Designing a minibinder against a YlxR domain

The binder covers a patch of short strands and adjoining loops on a YlxR domain-containing protein from Mycoplasmopsis pulmonis. This surface is rich in arginine and lysine, with hydrophobic side chains among them. Every structure and outcome here is computed by structure prediction, with no binding measured.

The target sequence: MTLMIQSDNSKTLTRKCIVTGKIYSVSQLLRFYKFNDKVELQLGSSNKKIGRGAYVLFEKEKIDYLFQKRLLNRSFKKNISNHEYDYLKEQVEAIWQKKEIKD

The starting binder, 77 residues in three helices: SSIERRVLRLLKQAFEENGADLDEDYDADDIDDIGEYFGEWLRERGLLSSDIERATRRIMRRYRRNWRALRRVLRSL

This is the structural model for those sequences.
């Protein structure tokens, strides 16, 4: 049995999507985080980095909207460059392609 | 308490090993994420006893809505 240490267990299972403004299970979301003034994509559930988080529903339309509207800028109070957005977009696309290949 | 002080020193060590920015303005959801990270960090090192777990839950609950107070404590250690 794995012991969980959290301030409120019921709240660590859900987060608000920055695109829809609605609350979803974290299993439905991608997590972006700011670590040492760099915005990164969380690539695994077990290797969570300490950082300010922003969550978006893992659906193509919502992800496209996030990049089109540059919503991470407001979330992280940072003017994120086009180069940084392009890099994040490549990482999300790689995850998407791996999901399609598994079939 | 001495257990809480030990947990705070361990939390500081976990932050240092992570390289996390203490100047970041974490909100309550971030504090929940930090607690989850720290719990795994303790378990991986064989440090997660019932006393440590209980004290950790008290600390994380206490500071969930007051990151700046927790930061001040961590910096004082």
């Amino acid at each position: 049995m794995t012991l969980m240490i959290q301030s409120d267990n019921s709240k660590t299972l859900t987060r608000k999507c920055i695109v829809t403004g609605k609350i979803y299970s974290v299993s439905q979301l991608l997590r972006f985080y700011k670590f040492n003034d760099k915005v990164e994509l969380q690539l695994g559930s077990s290797n969570k980095k300490i950082g300010r988080g922003a969550y978006v529903l893992f659906e193509k339309e919502k992800i496209d909207y996030l990049f089109q509207k540059r919503l991470l800028n407001r979330s992280f109070k940072k003017n994120i460059s086009n180069h940084e957005y392009d890099y994040l977009k490549e990482q999300v696309e790689a995850i998407w392609q791996k999901k399609e290949i598994k079939d | 308490s001495s257990i809480e002080r030990r947990v705070l020193r361990l939390l500081k060590q976990a932050f240092e090993e992570n390289g996390a920015d203490l100047d970041e303005d974490y909100d309550a959801d971030d504090i929940d994420d930090i607690g989850e990270y720290f719990g795994e960090w303790l378990r991986e090192r064989g440090l997660l006893s019932s006393d440590i777990e209980r004290a950790t839950r008290r600390i994380m609950r206490r500071y969930r809505r007051n990151w700046r107070a927790l930061r001040r404590v961590l910096r004082s250690l």

Each variant is made from, and compared with, the best design so far, called the working design.

1. Asn18Tyr with Glu24Arg is predicted to destabilize the complex greatly. In the starting binder, Asn18 of helix 1 hydrogen-bonds to the backbone of target Ile50, and loop residue Glu24 pairs with target Lys34. The variant has no reliable placement. Tyrosine may be too bulky and arginine may be repelled, but their effects cannot be separated.

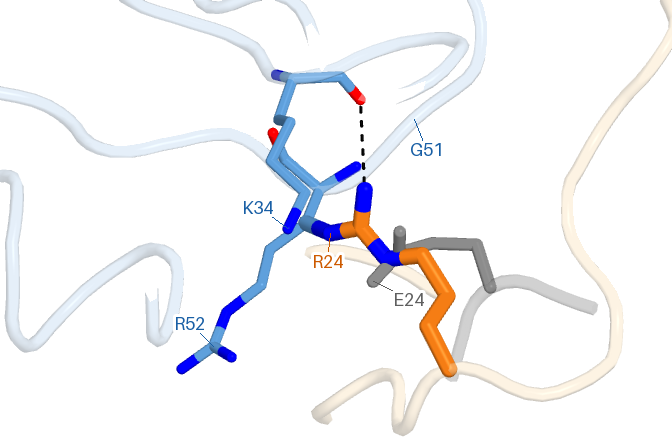
Glu24Arg near target Lys34, Gly51 and Arg52, with the old side chain gray, the new one orange and target residues blue, as in all close-ups. Dashes in these pictures mark polar contacts in a single prediction; some don't hold up in repeat predictions, and the text doesn't count them.

2. Arg64Ile leaves predicted affinity essentially unchanged. Loop residue Arg64 hydrogen-bonds to target Ser7, whereas isoleucine finds no lasting partner. Meanwhile, binder Asp32 gains a salt bridge to target Arg15. The Ser7 contact seems either dispensable or compensated, and the working design stays.

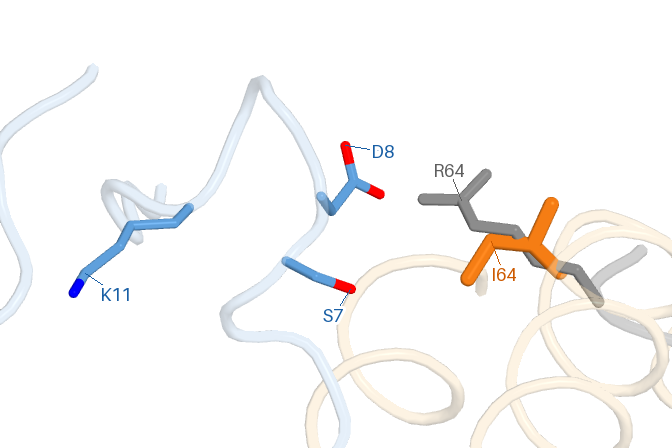
Arg64Ile near target Ser7, Asp8 and Lys11.

3. Asp33Asn with Tyr37Phe is inferior by the score. On helix 2, Asp33 forms salt bridges with target Arg15, Arg31 and Lys48 and hydrogen-bonds to Tyr55, while Tyr37 rests on target Ile50. The variant's position is uncertain. Removing a charge amid basic residues is a plausible cause, though the lost tyrosine hydroxyl may also matter.

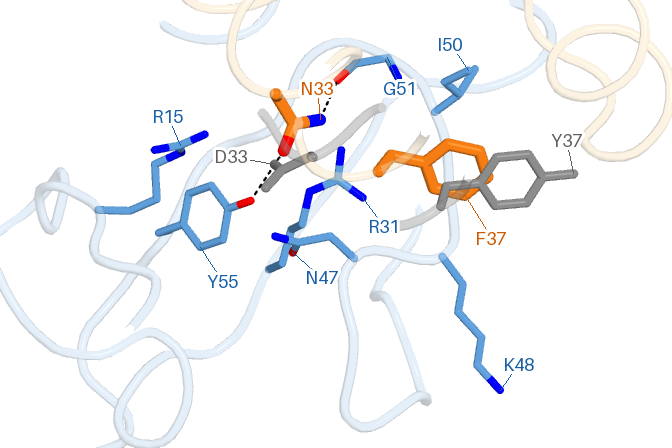
Asp33Asn and Tyr37Phe with target Arg15, Arg31, Lys48, Ile50 and Tyr55.

4. With Asp27Thr and Arg64Lys, the modelled interaction gets stronger. Loop position 27 trades a salt bridge with target Arg52 for packing against it, and Lys64 lets go of target Ser7. These contacts do not explain the gain, and neither mutation earns sole credit. Both enter the working design.

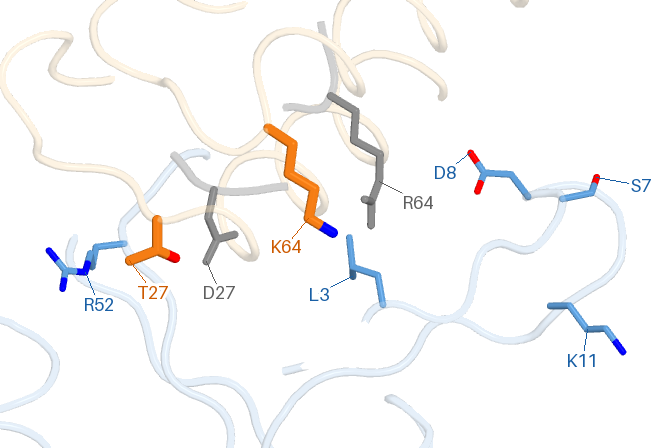
Arg64Lys and Asp27Thr with target Ser7, Asp8, Lys11 and Arg52.

5. Gly19Ala lowers predicted affinity. Either residue only grazes target Phe35 and Asn36, so the contacts offer no explanation. Glycine tolerates backbone angles that alanine resists, and the loop after helix 1 may need that freedom.

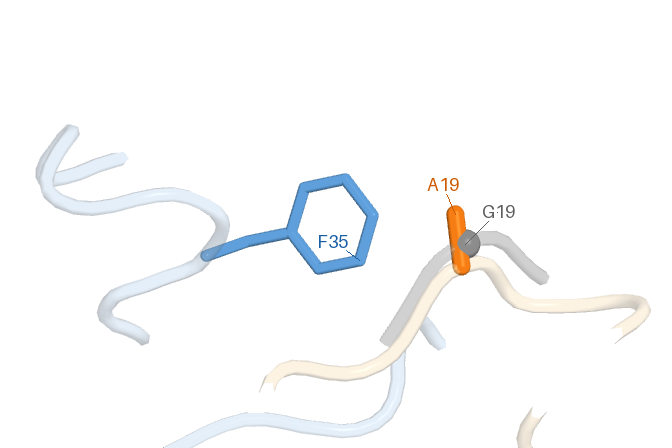
Gly19Ala near target Phe35.

6. Thr27Asp with Asp33Glu weakens the modelled interaction. The restored Asp27 has no stable contact, whereas threonine lies against target Arg52. Glu33 keeps target Arg15, Arg31 and Tyr55 but loses Lys48. The binder shifts, separating its Asp25 from target Lys77 and its Tyr26 from target Ile50. The longer glutamate may push it out of register, although the reversal at 27 could contribute.

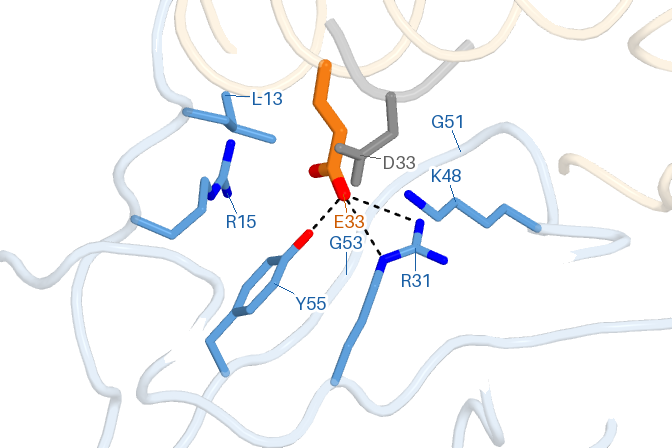
Asp33Glu among target Arg15, Arg31, Lys48 and Tyr55.

7. Phe15Val, Ile34Val and Glu36Leu together are predicted to stabilize the complex. The smaller valines, on helices 1 and 2, still touch target Ile50. Leu36 gives up glutamate's salt bridge to target Lys48 but keeps its contact with Leu13, a natural partner for a hydrophobic side chain. The binder moves, its Asp32 pairing with target Arg15 as its Tyr26 leaves Ile50. The gain belongs to the set, and all three are carried forward.

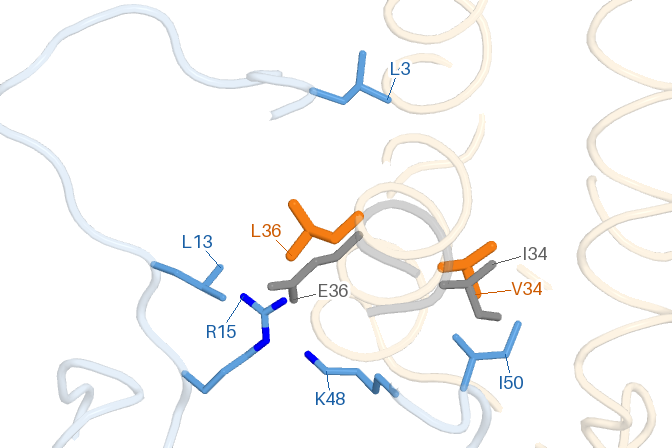
Glu36Leu and Ile34Val with target Leu13, Lys48 and Ile50.

8. Asp30Thr makes predicted affinity much lower. Asp30, on helix 2, nestles against target Gly51 and Arg52, forming a salt bridge to the arginine and a hydrogen bond to the Gly53 backbone. With threonine, no convincing arrangement emerges. This lone mutation suggests that the carboxylate is an anchor which a neutral, branched side chain cannot replace.

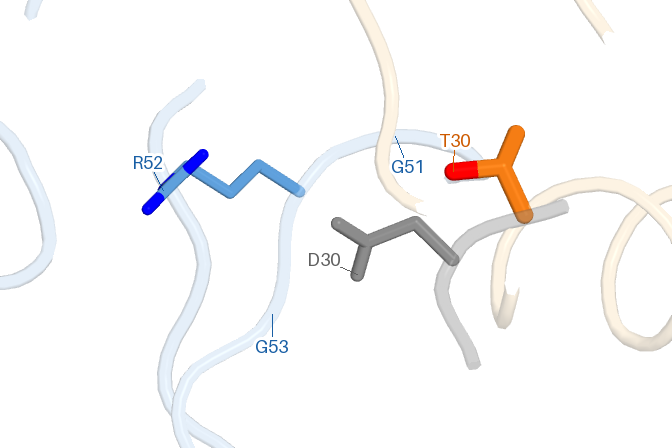
Asp30Thr beside target Gly51, Arg52 and Gly53.

9. Tyr37Leu with Glu53Gln is far inferior by the score. Leu37 keeps target Ile50 and adds Lys48, while Gln53 on helix 3 settles against target Met4, which glutamate only brushes. However, the binder shifts and its Asn18 loses a hydrogen bond to the target Lys48 backbone. New contacts need not mean improvement: losing the aromatic ring or the negative charge may cost more.

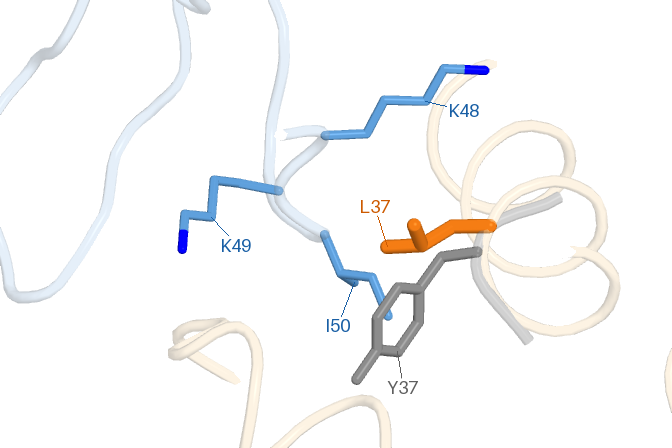
Tyr37Leu against target Lys48, Lys49 and Ile50.

10. Val15Ile, Thr27Tyr and Gly39Val make the modelled interaction much weaker. Beforehand, Val15 touches target Ile50, Thr27 skims target Arg52, and Gly39 in helix 2 has no regular partner. The variant cannot be placed with confidence. All three add bulk, so crowding is possible, although position 15 accommodates phenylalanine in the starting binder.

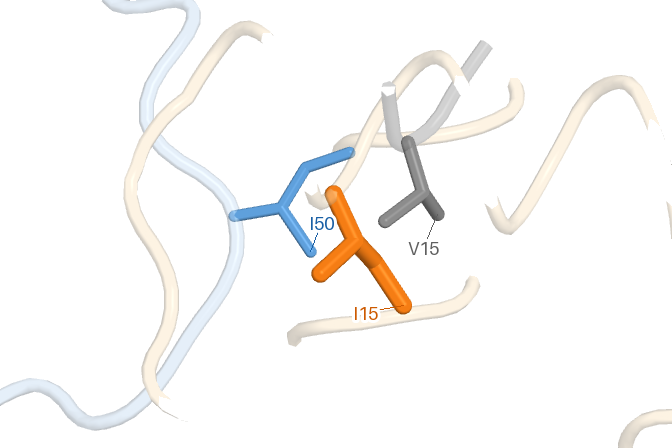
Val15Ile beside target Ile50.

11. Asp25Tyr is predicted to destabilize the complex severely. Loop residue Asp25 forms a salt bridge with target Lys77, while tyrosine merely brushes target Arg52. The binder slides, bringing its Glu24 and Tyr26 onto Arg52 but breaking the backbone-directed hydrogen bonds of its Asn18 and Asp30. A small acid here probably helps hold the loop in register.

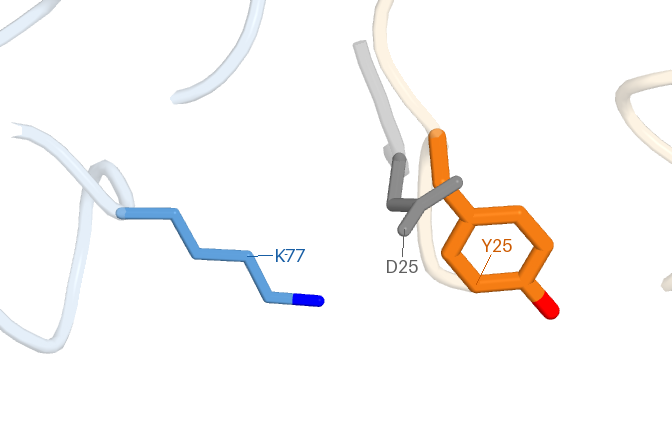
Asp25Tyr near target Lys77.

12. Predicted affinity falls steeply with Glu24Lys and Glu53His. Glu24 pairs with target Lys34, while Glu53 hardly reaches target Met4, and the variant has no dependable placement. As in variant 1, a positive charge at 24 would face a basic surface, but again it is not tested alone.

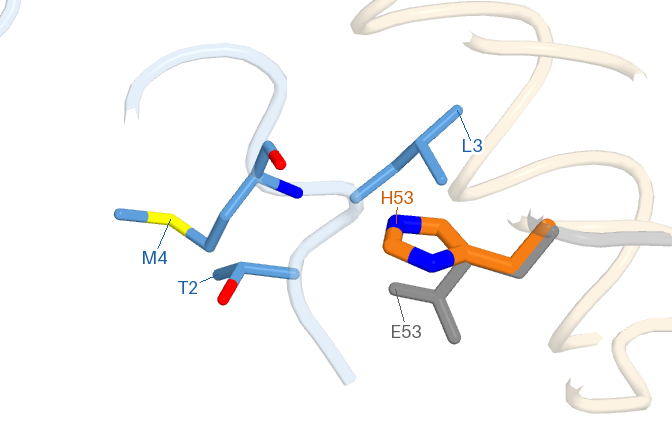
Glu53His near target Thr2, Leu3 and Met4, with the variant laid onto the earlier pose.

13. Glu24Leu, Asp29Asn and Arg43Gln are together much inferior by the score. Leucine cannot keep Glu24's salt bridge to target Lys34. On helix 2, Asp29 lies against target Arg15, and Arg43 makes only glancing contact with target Met1. The variant's position is unresolved, perhaps because losing two acids reduces attraction to this positive patch.

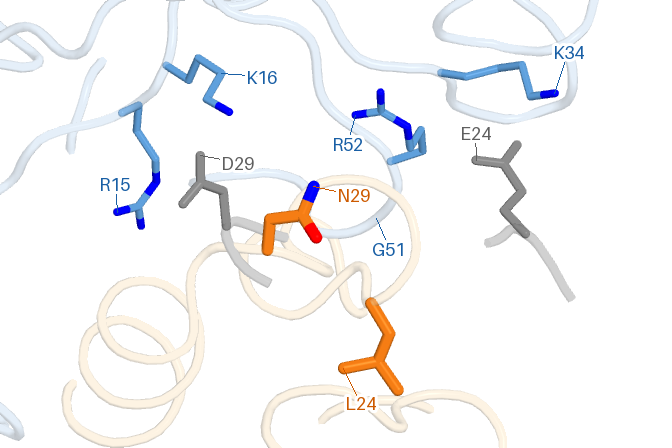
Asp29Asn and Glu24Leu near target Arg15, Lys16, Lys34 and Arg52, with the variant laid onto the earlier pose.

14. Ala20Phe raises predicted affinity. Alanine in this loop touches target Ile50, whereas phenylalanine lies across Gly51 and Arg52. A glycine's exposed backbone and an arginine's long side chain plausibly offer a good bed for a ring. As the binder shifts, its Asn18 exchanges hydrogen bonds to the target Lys48 and Ile50 backbone for bonds to Lys49 and Gly51. Binder Glu24 now pairs with target Lys77, and Val15 leaves Ile50. Phe20 joins the working design.

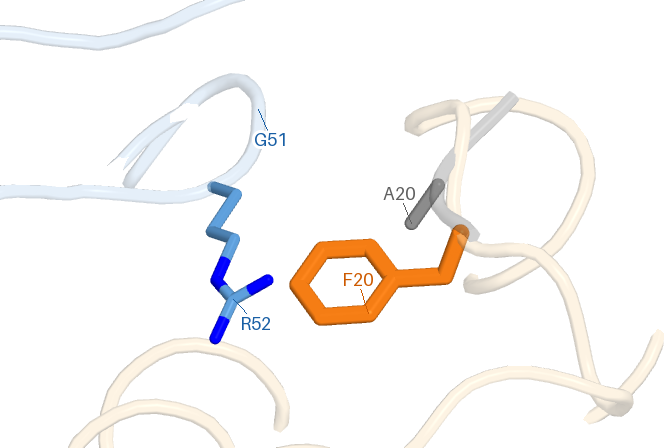
Ala20Phe against target Gly51 and Arg52, with the old binder laid onto the new pose.

15. With Glu17Phe, the modelled interaction gets far weaker. Glu17 on helix 1 scarcely touches target Phe35, yet the variant has no trustworthy placement. Direct contacts do not account for this; overall charge or the binder's own folding may be involved.

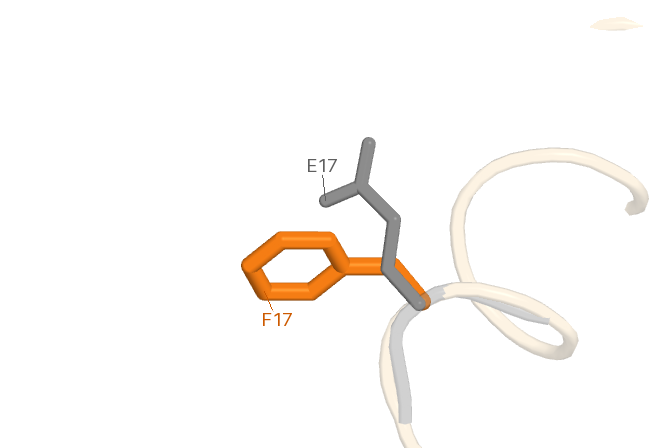
Glu17Phe, with the variant laid onto the earlier pose and no target residue close enough to draw.

16. Glu24Phe, Leu36Met and Glu53Lys are predicted to destabilize the complex sharply. Beforehand, Glu24 pairs with target Lys77, Leu36 sits against target Leu13 and Lys49, and Glu53 has no persistent partner. No clear binding arrangement survives. The set removes negative charge and adds positive, a likely handicap here, though methionine's share is unknown.

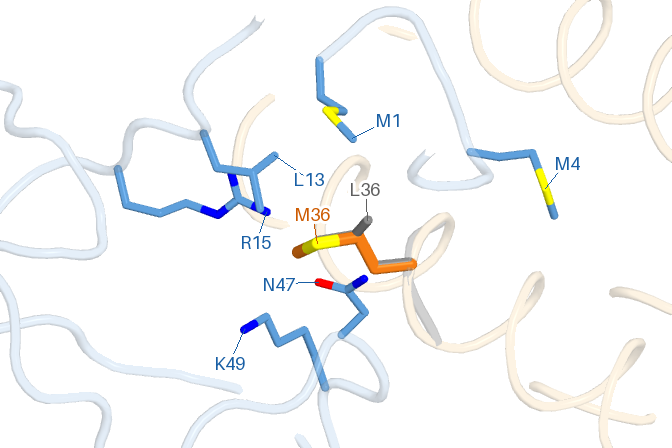
Leu36Met near target Leu13, Arg15 and Lys49, with the variant laid onto the earlier pose.

The best design overall is variant 14, carrying Phe15Val, Ala20Phe, Asp27Thr, Ile34Val, Glu36Leu and Arg64Lys. Its predicted affinity is far higher than the starting binder's, and its interface is modelled with confidence.

The final sequence: SSIERRVLRLLKQAVEENGFDLDEDYTADDIDDVGLYFGEWLRERGLLSSDIERATRRIMRRYKRNWRALRRVLRSL

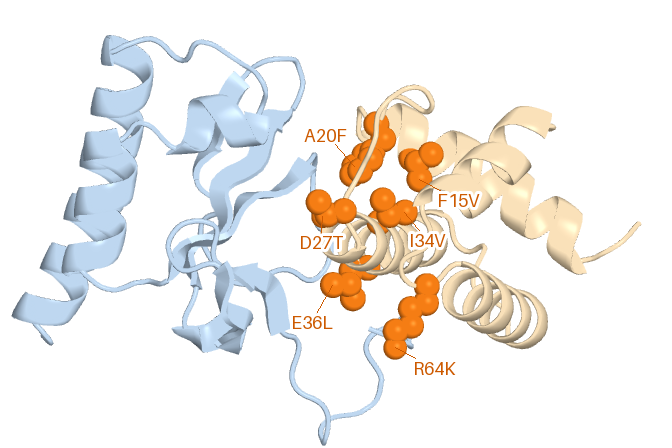
The final complex, target pale blue and binder pale orange, with side chains that differ from the start as orange spheres.

For this target, the predictions favor an acidic helix 2 facing the arginines: binder Asp30 at target Arg52, Asp32 at Arg15, and Asp33 between Arg15, Arg31 and Tyr55. They also favor acids at binder positions 24 and 25, within reach of the target's lysines.

Around these charges, the modelled interface relies on shape. Binder Asn18 offers a small polar group to the backbone flanking target Ile50, and aromatic Phe20 covers target Gly51 and Arg52. Hydrophobic Leu36 meets target Leu13, while Tyr37 lies along target Lys48 and Lys49.

The predictions disfavor Gly19Ala, Asp30Thr and aromatic replacements of Glu17 or Asp25, each tested alone. Combined mutations also caution against replacing Glu24, neutralizing or lengthening Asp33, and adding positive charge. Not every polar contact needs keeping, since the best design does without the starting salt bridges of binder positions 27 and 36 and the hydrogen bond of position 64.